Q: The target is a DUF5915 domain-containing protein from Actinomycetes.

Target sequence: MASEAGATLALDLDLTPELRRAGLARDAIRLIQETRKNSGLEATDRIRLRYQPHREEAARALVEHRTLVADEVLATDCAEGTPTWPDAESFTDEPLGLTFGSAAHEVLAPGPERAPG

Starting nanobody, numbered sequentially along the chain: QVQLQESGGGLVQAGGSLRLSCAASGRTDSLFAMGWFRQAPGKEREFVAAVRLKDDKTYYADSVKGRFTISRDNAKNTVFLQMNSLKPEDTAVYYCAGRERGGTWSNEERYNYWGKGTQVTVSS

A: All structures and outcomes here are computational predictions, and none has been checked by experiment.

Q: What does F32Y/R101S/N112A do to the binder? F32 in CDR1 rests against target S39 and G40. In CDR3, R101 forms a salt bridge with target E42, and N112 has no lasting contact.

A: The modelled interface improves, making this the best design so far. Y32 keeps the ring contacts and adds a hydrogen bond to the backbone of S39. S101 still touches E42 without the salt bridge, A112 stays out of contact, and binder Y59 loses its hydrogen bond to target E89. The tyrosine hydroxyl may explain the gain, but the swaps come together, so none can take the credit.

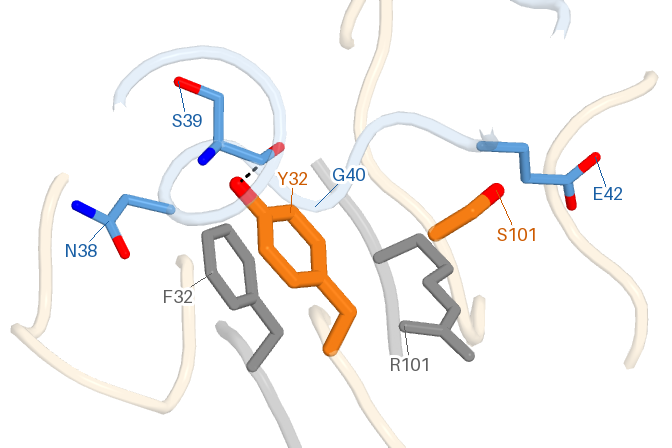
F32Y and R101S near target N38, S39, G40 and E42, with old side chains in gray, new ones in orange and target residues in blue. These views use one predicted model apiece and draw its polar contacts as dashes; a bond that most other predictions lack is treated as absent in the text.

Q: Building on that, what about T104I/N107W/E109Y in CDR3? T104 hydrogen-bonds to target E106 through both backbone and side chain. N107 also bonds to E106 and touches target L108, while E109 lies against target A109.

A: The predicted effect is strongly negative, and the binder has no reliable placement from which to read contacts. Losing the threonine hydroxyl and asparagine amide may leave E106 short of partners, though the bulky new rings could also be responsible.

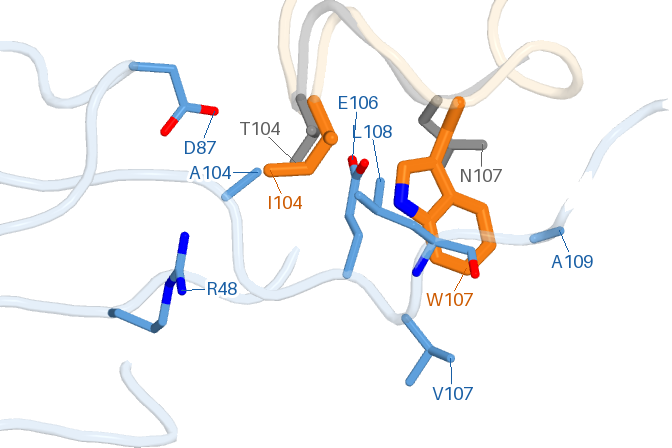
T104I and N107W overlaid on the earlier pose, near target E106, L108 and A109.

Q: And S101R/G102P/T104I? Binder S101 touches target E42, G102 makes a backbone-to-backbone hydrogen bond with target G40, and T104 holds E106.

A: Predicted binding is greatly reduced, with no dependable binding geometry. Arginine at 101 is accommodated in the starting design, so the other swaps are likelier causes. Proline restricts the backbone and has no amide hydrogen to donate, while isoleucine lacks threonine's hydroxyl.

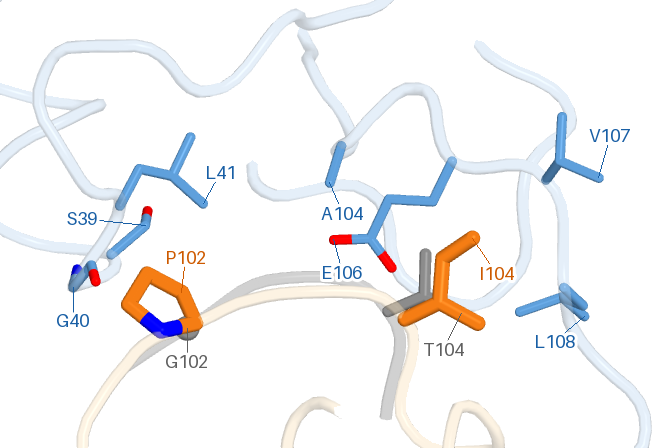
T104I and G102P on the earlier pose, beside target G40, L41 and E106.

Q: How does G102L/T104N/R110T fare? Besides the bonds from G102 to target G40 and from T104 to target E106, it involves CDR3's R110, which forms salt bridges with target D45 and E106.

A: The modelled interaction gets much weaker, and the binder's position becomes uncertain. Leucine may crowd the close backbone approach, asparagine changes the polar group's reach, and threonine cannot balance the acidic target loops as arginine does. Their effects cannot be separated.

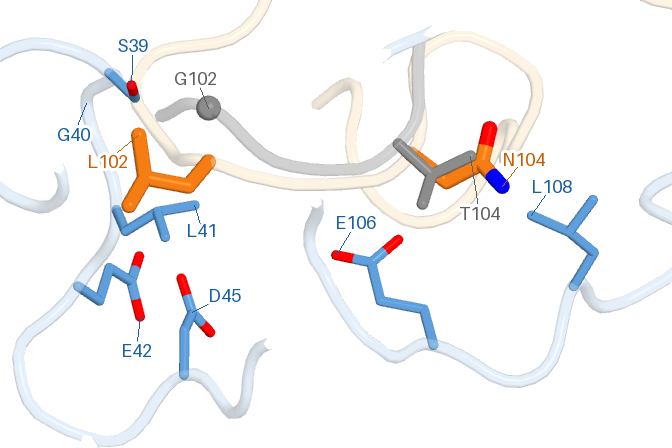
G102L and T104N superimposed on the earlier pose, with target G40, E42, D45 and E106.

Q: What happens with E108P alone? Binder E108, in CDR3, lies against target R114 and forms a salt bridge with it.

A: The modelled interface deteriorates. P108 touches target P112 instead, while binder R110 gains contact with E106 and framework W114 with target P116. These additions apparently do not make up for the lost charge pair or the constraint that proline puts on the loop.

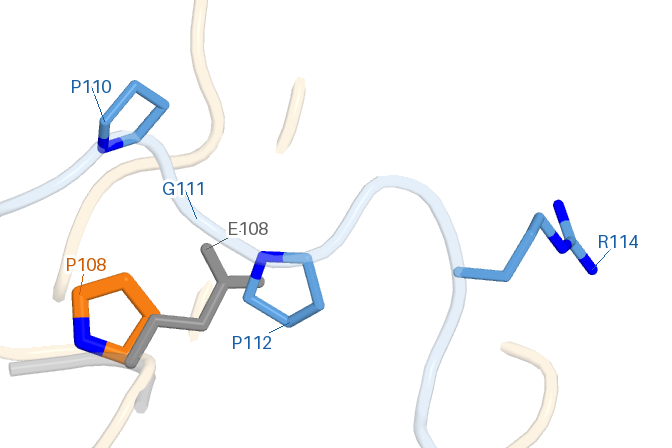
E108P beside target P110, G111, P112 and R114.

Q: What about Y32I/Y59V/R110T? Binder Y32 bonds to the backbone of target S39 and covers G40, Y59 in CDR2 rests on target P86, and R110 pairs with D45 and E106.

A: This design has a large negative predicted effect, leaving no trustworthy pose. Short, branched side chains replace aromatic rings and a long positive residue, which probably strips contacts from several patches at once.

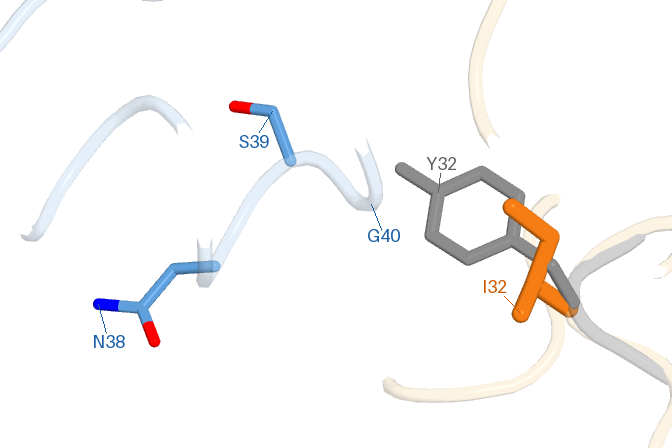
Y32I placed on the earlier pose, near target N38, S39 and G40.

Q: How about Y59R/S101E/G102T? These binder residues currently meet target P86, E42 and the backbone of G40, respectively.

A: Predicted binding is sharply reduced, and no clear docking arrangement emerges. Glutamate at 101 could repel E42, and threonine may not fit where glycine does. Y59R also removes a ring from P86, so the cause is ambiguous.

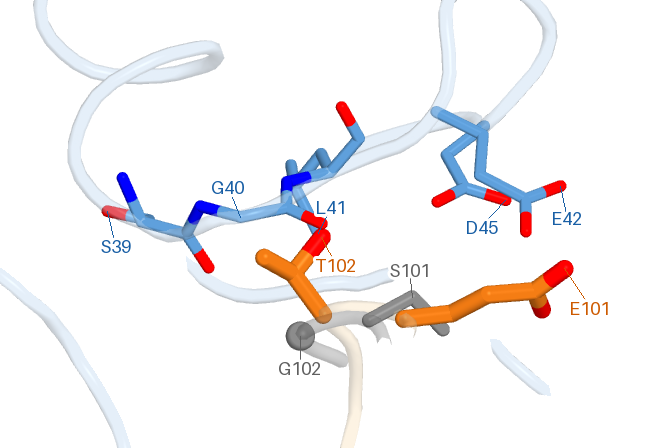
G102T and S101E overlaid on the earlier pose, near target G40, E42 and D45.

Q: Take T104D by itself. The binder's threonine sits against target E106, hydrogen-bonding through backbone and side chain.

A: The modelled interaction becomes far weaker, with the binder no longer reliably placed. Aspartate probably trades a hydrogen-bond donor for a negative charge beside a glutamate. Together with the isoleucine and asparagine designs, this suggests a preference for threonine's compact shape and hydroxyl, although only aspartate is isolated.

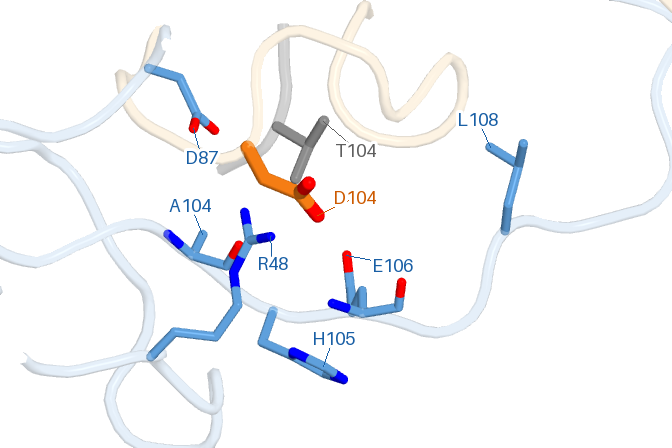
T104D among target D87, A104, H105, E106 and L108.

Q: What is predicted for Y32I/K57L/S101L? Binder Y32 contacts target S39 and G40, K57 in CDR2 forms a salt bridge with E89 on a target strand, and S101 touches E42.

A: The modelled interface deteriorates severely, and its contacts cannot be assigned. Each swap puts a hydrocarbon side chain where a polar group faces a polar partner. That seems a poor match for this surface, but no individual swap can be blamed from this design.

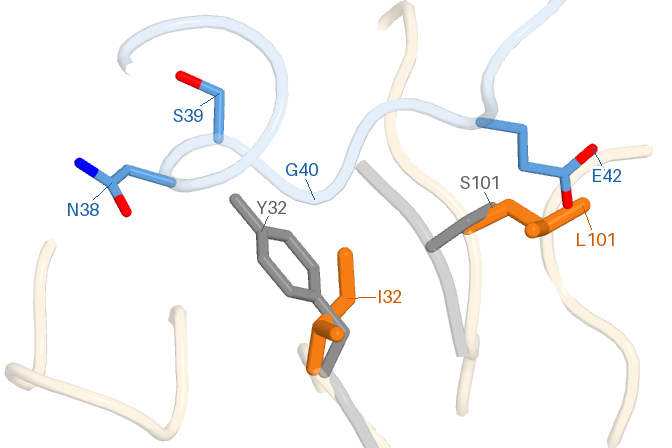
Y32I and S101L on the earlier pose, beside target S39, G40 and E42.

Q: And Y59R without other swaps? The binder's tyrosine lies against target P86.

A: Its predicted effect is strongly negative, with no settled pose. An aromatic ring suits proline's flat, nonpolar face, and flexible arginine may be unable to replace it, even with acidic target D87 nearby. This swap could by itself account for the Y59R/S101E/G102T result.

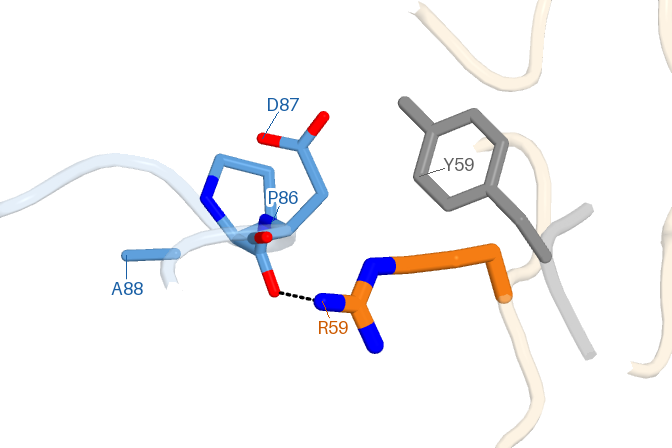
Y59R next to target P86, D87 and A88.

Q: What does S101L do alone? The binder's serine touches E42 in a target loop.

A: Predicted binding is heavily reduced, and the binder's orientation is unresolved. Size alone is an unlikely reason, since the starting design accommodates arginine. More plausibly, a branched, nonpolar side chain sits badly against the charged E42. The Y32I/K57L/S101L result therefore says little about its other swaps.

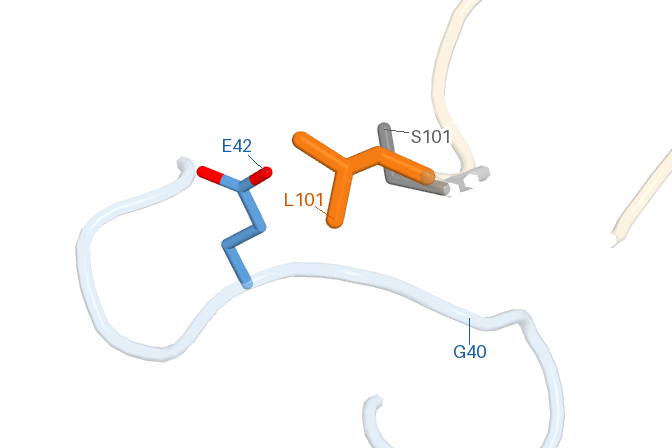
S101L superimposed on the earlier pose, with target G40 and E42.

Q: Consider Y32N/W105L/N107L. Binder Y32 contacts target S39 and G40, W105 in CDR3 only grazes target D87, and N107 bonds to E106 while touching L108.

A: The modelled interaction gets much weaker, and no convincing arrangement remains. Asparagine at 32 lacks the ring and its reach, while leucine at 107 cannot keep the side-chain bond to E106. W105 might also support the loop's shape, but its slight target contact offers little explanation.

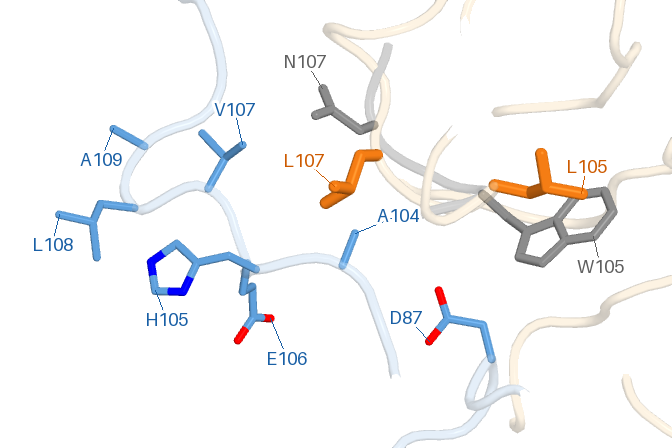
N107L and W105L near target D87, E106, V107 and L108.

Q: What about K54R? Binder K54, in CDR2, hydrogen-bonds to the backbone of N38 in a target helix.

A: The predicted effect is large and negative, leaving the binder's placement in doubt. Arginine keeps the charge and can donate hydrogen bonds, so the contacts do not readily explain this. Its broad, flat tip may fit less well than lysine's compact amine.

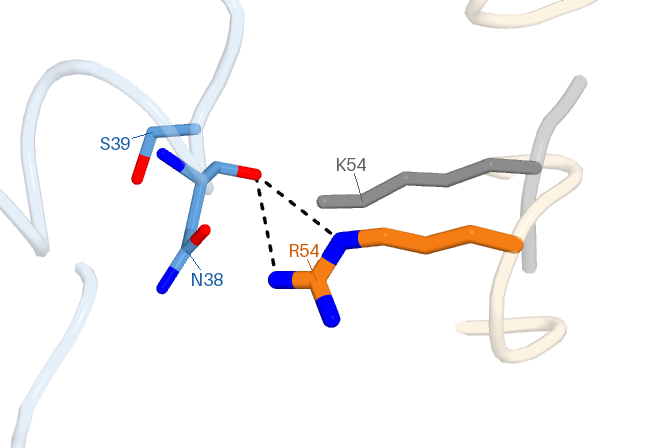
K54R beside target N38 and S39.

Q: How does E109G fare? The binder's glutamate lies against A109 in a target loop, without a salt bridge.

A: The modelled interface improves greatly, and this becomes the best design so far. G109 makes a backbone-to-backbone hydrogen bond with A109. Binder N107 also bonds to that residue's backbone, binder E108 gains contact with target P110, and framework R45 bonds to the backbone of target P112. Removing the side chain probably lets the target loop settle closer, and glycine's flexibility may help the backbones align.

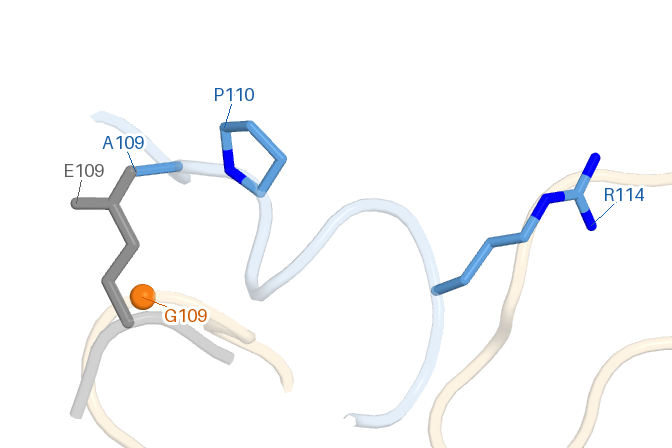
E109G near target A109, P110 and R114.

Q: With G109 carried forward, what does R110F do? Binder R110 still forms salt bridges with target D45 and E106.

A: Predicted binding is drastically reduced, with no credible pose. Phenylalanine offers neither charge nor side-chain hydrogen bonds to these acidic residues. The earlier designs containing R110T agree with a need for positive charge here, though they include other swaps.

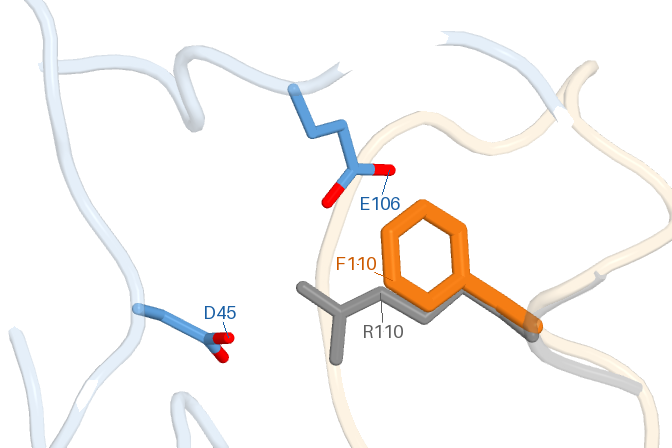
R110F overlaid on the earlier pose, beside target D45 and E106.

Q: Which design is best overall?

A: The one carrying F32Y/R101S/E109G/N112A. Its predicted binding is much improved over the start, although confidence in the modelled interface is only moderate.

Final sequence: QVQLQESGGGLVQAGGSLRLSCAASGRTDSLYAMGWFRQAPGKEREFVAAVRLKDDKTYYADSVKGRFTISRDNAKNTVFLQMNSLKPEDTAVYYCAGRESGGTWSNEGRYAYWGKGTQVTVSS

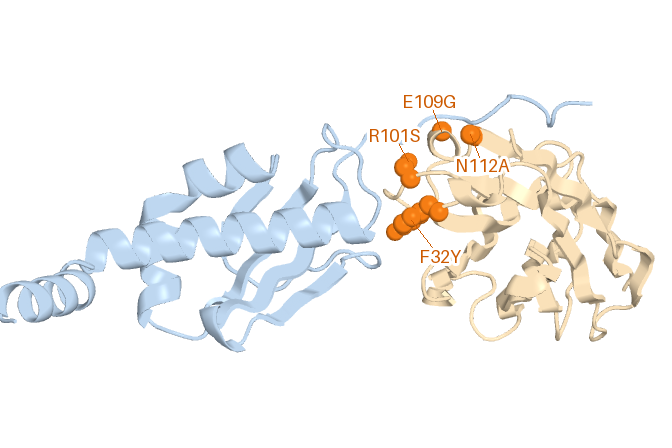
The final complex, with the target in pale blue, the binder in pale orange and side chains that differ from the start as orange spheres.

Q: What does this target want from a binder?

A: The predictions favor a polar CDR3 facing the acidic target loops. Binder T104 and N107 supply hydrogen bonds to E106, and R110 brings positive charge to both E106 and D45. Serine suits position 101, beside E42. Glycine at 109 allows backbone pairing with target A109, and G102 pairs similarly with G40, though its replacements appear only in combinations.

Around this center, the predictions favor Y32 and K54 at the target helix bearing N38 and S39. Binder R52 and K57 pair with target E89, and Y59 hydrogen-bonds to it again in the final design. Binder E108 meets target P110 and G111, while framework R45, Y95 and W114 extend the contact to target P112 and A115.

The clearest swaps to avoid, each reducing predicted binding by itself, are K54R, Y59R, S101L, T104D, E108P and R110F. More broadly, the predictions favor keeping polar side chains against the target's acidic residues and leaving room where the backbones meet.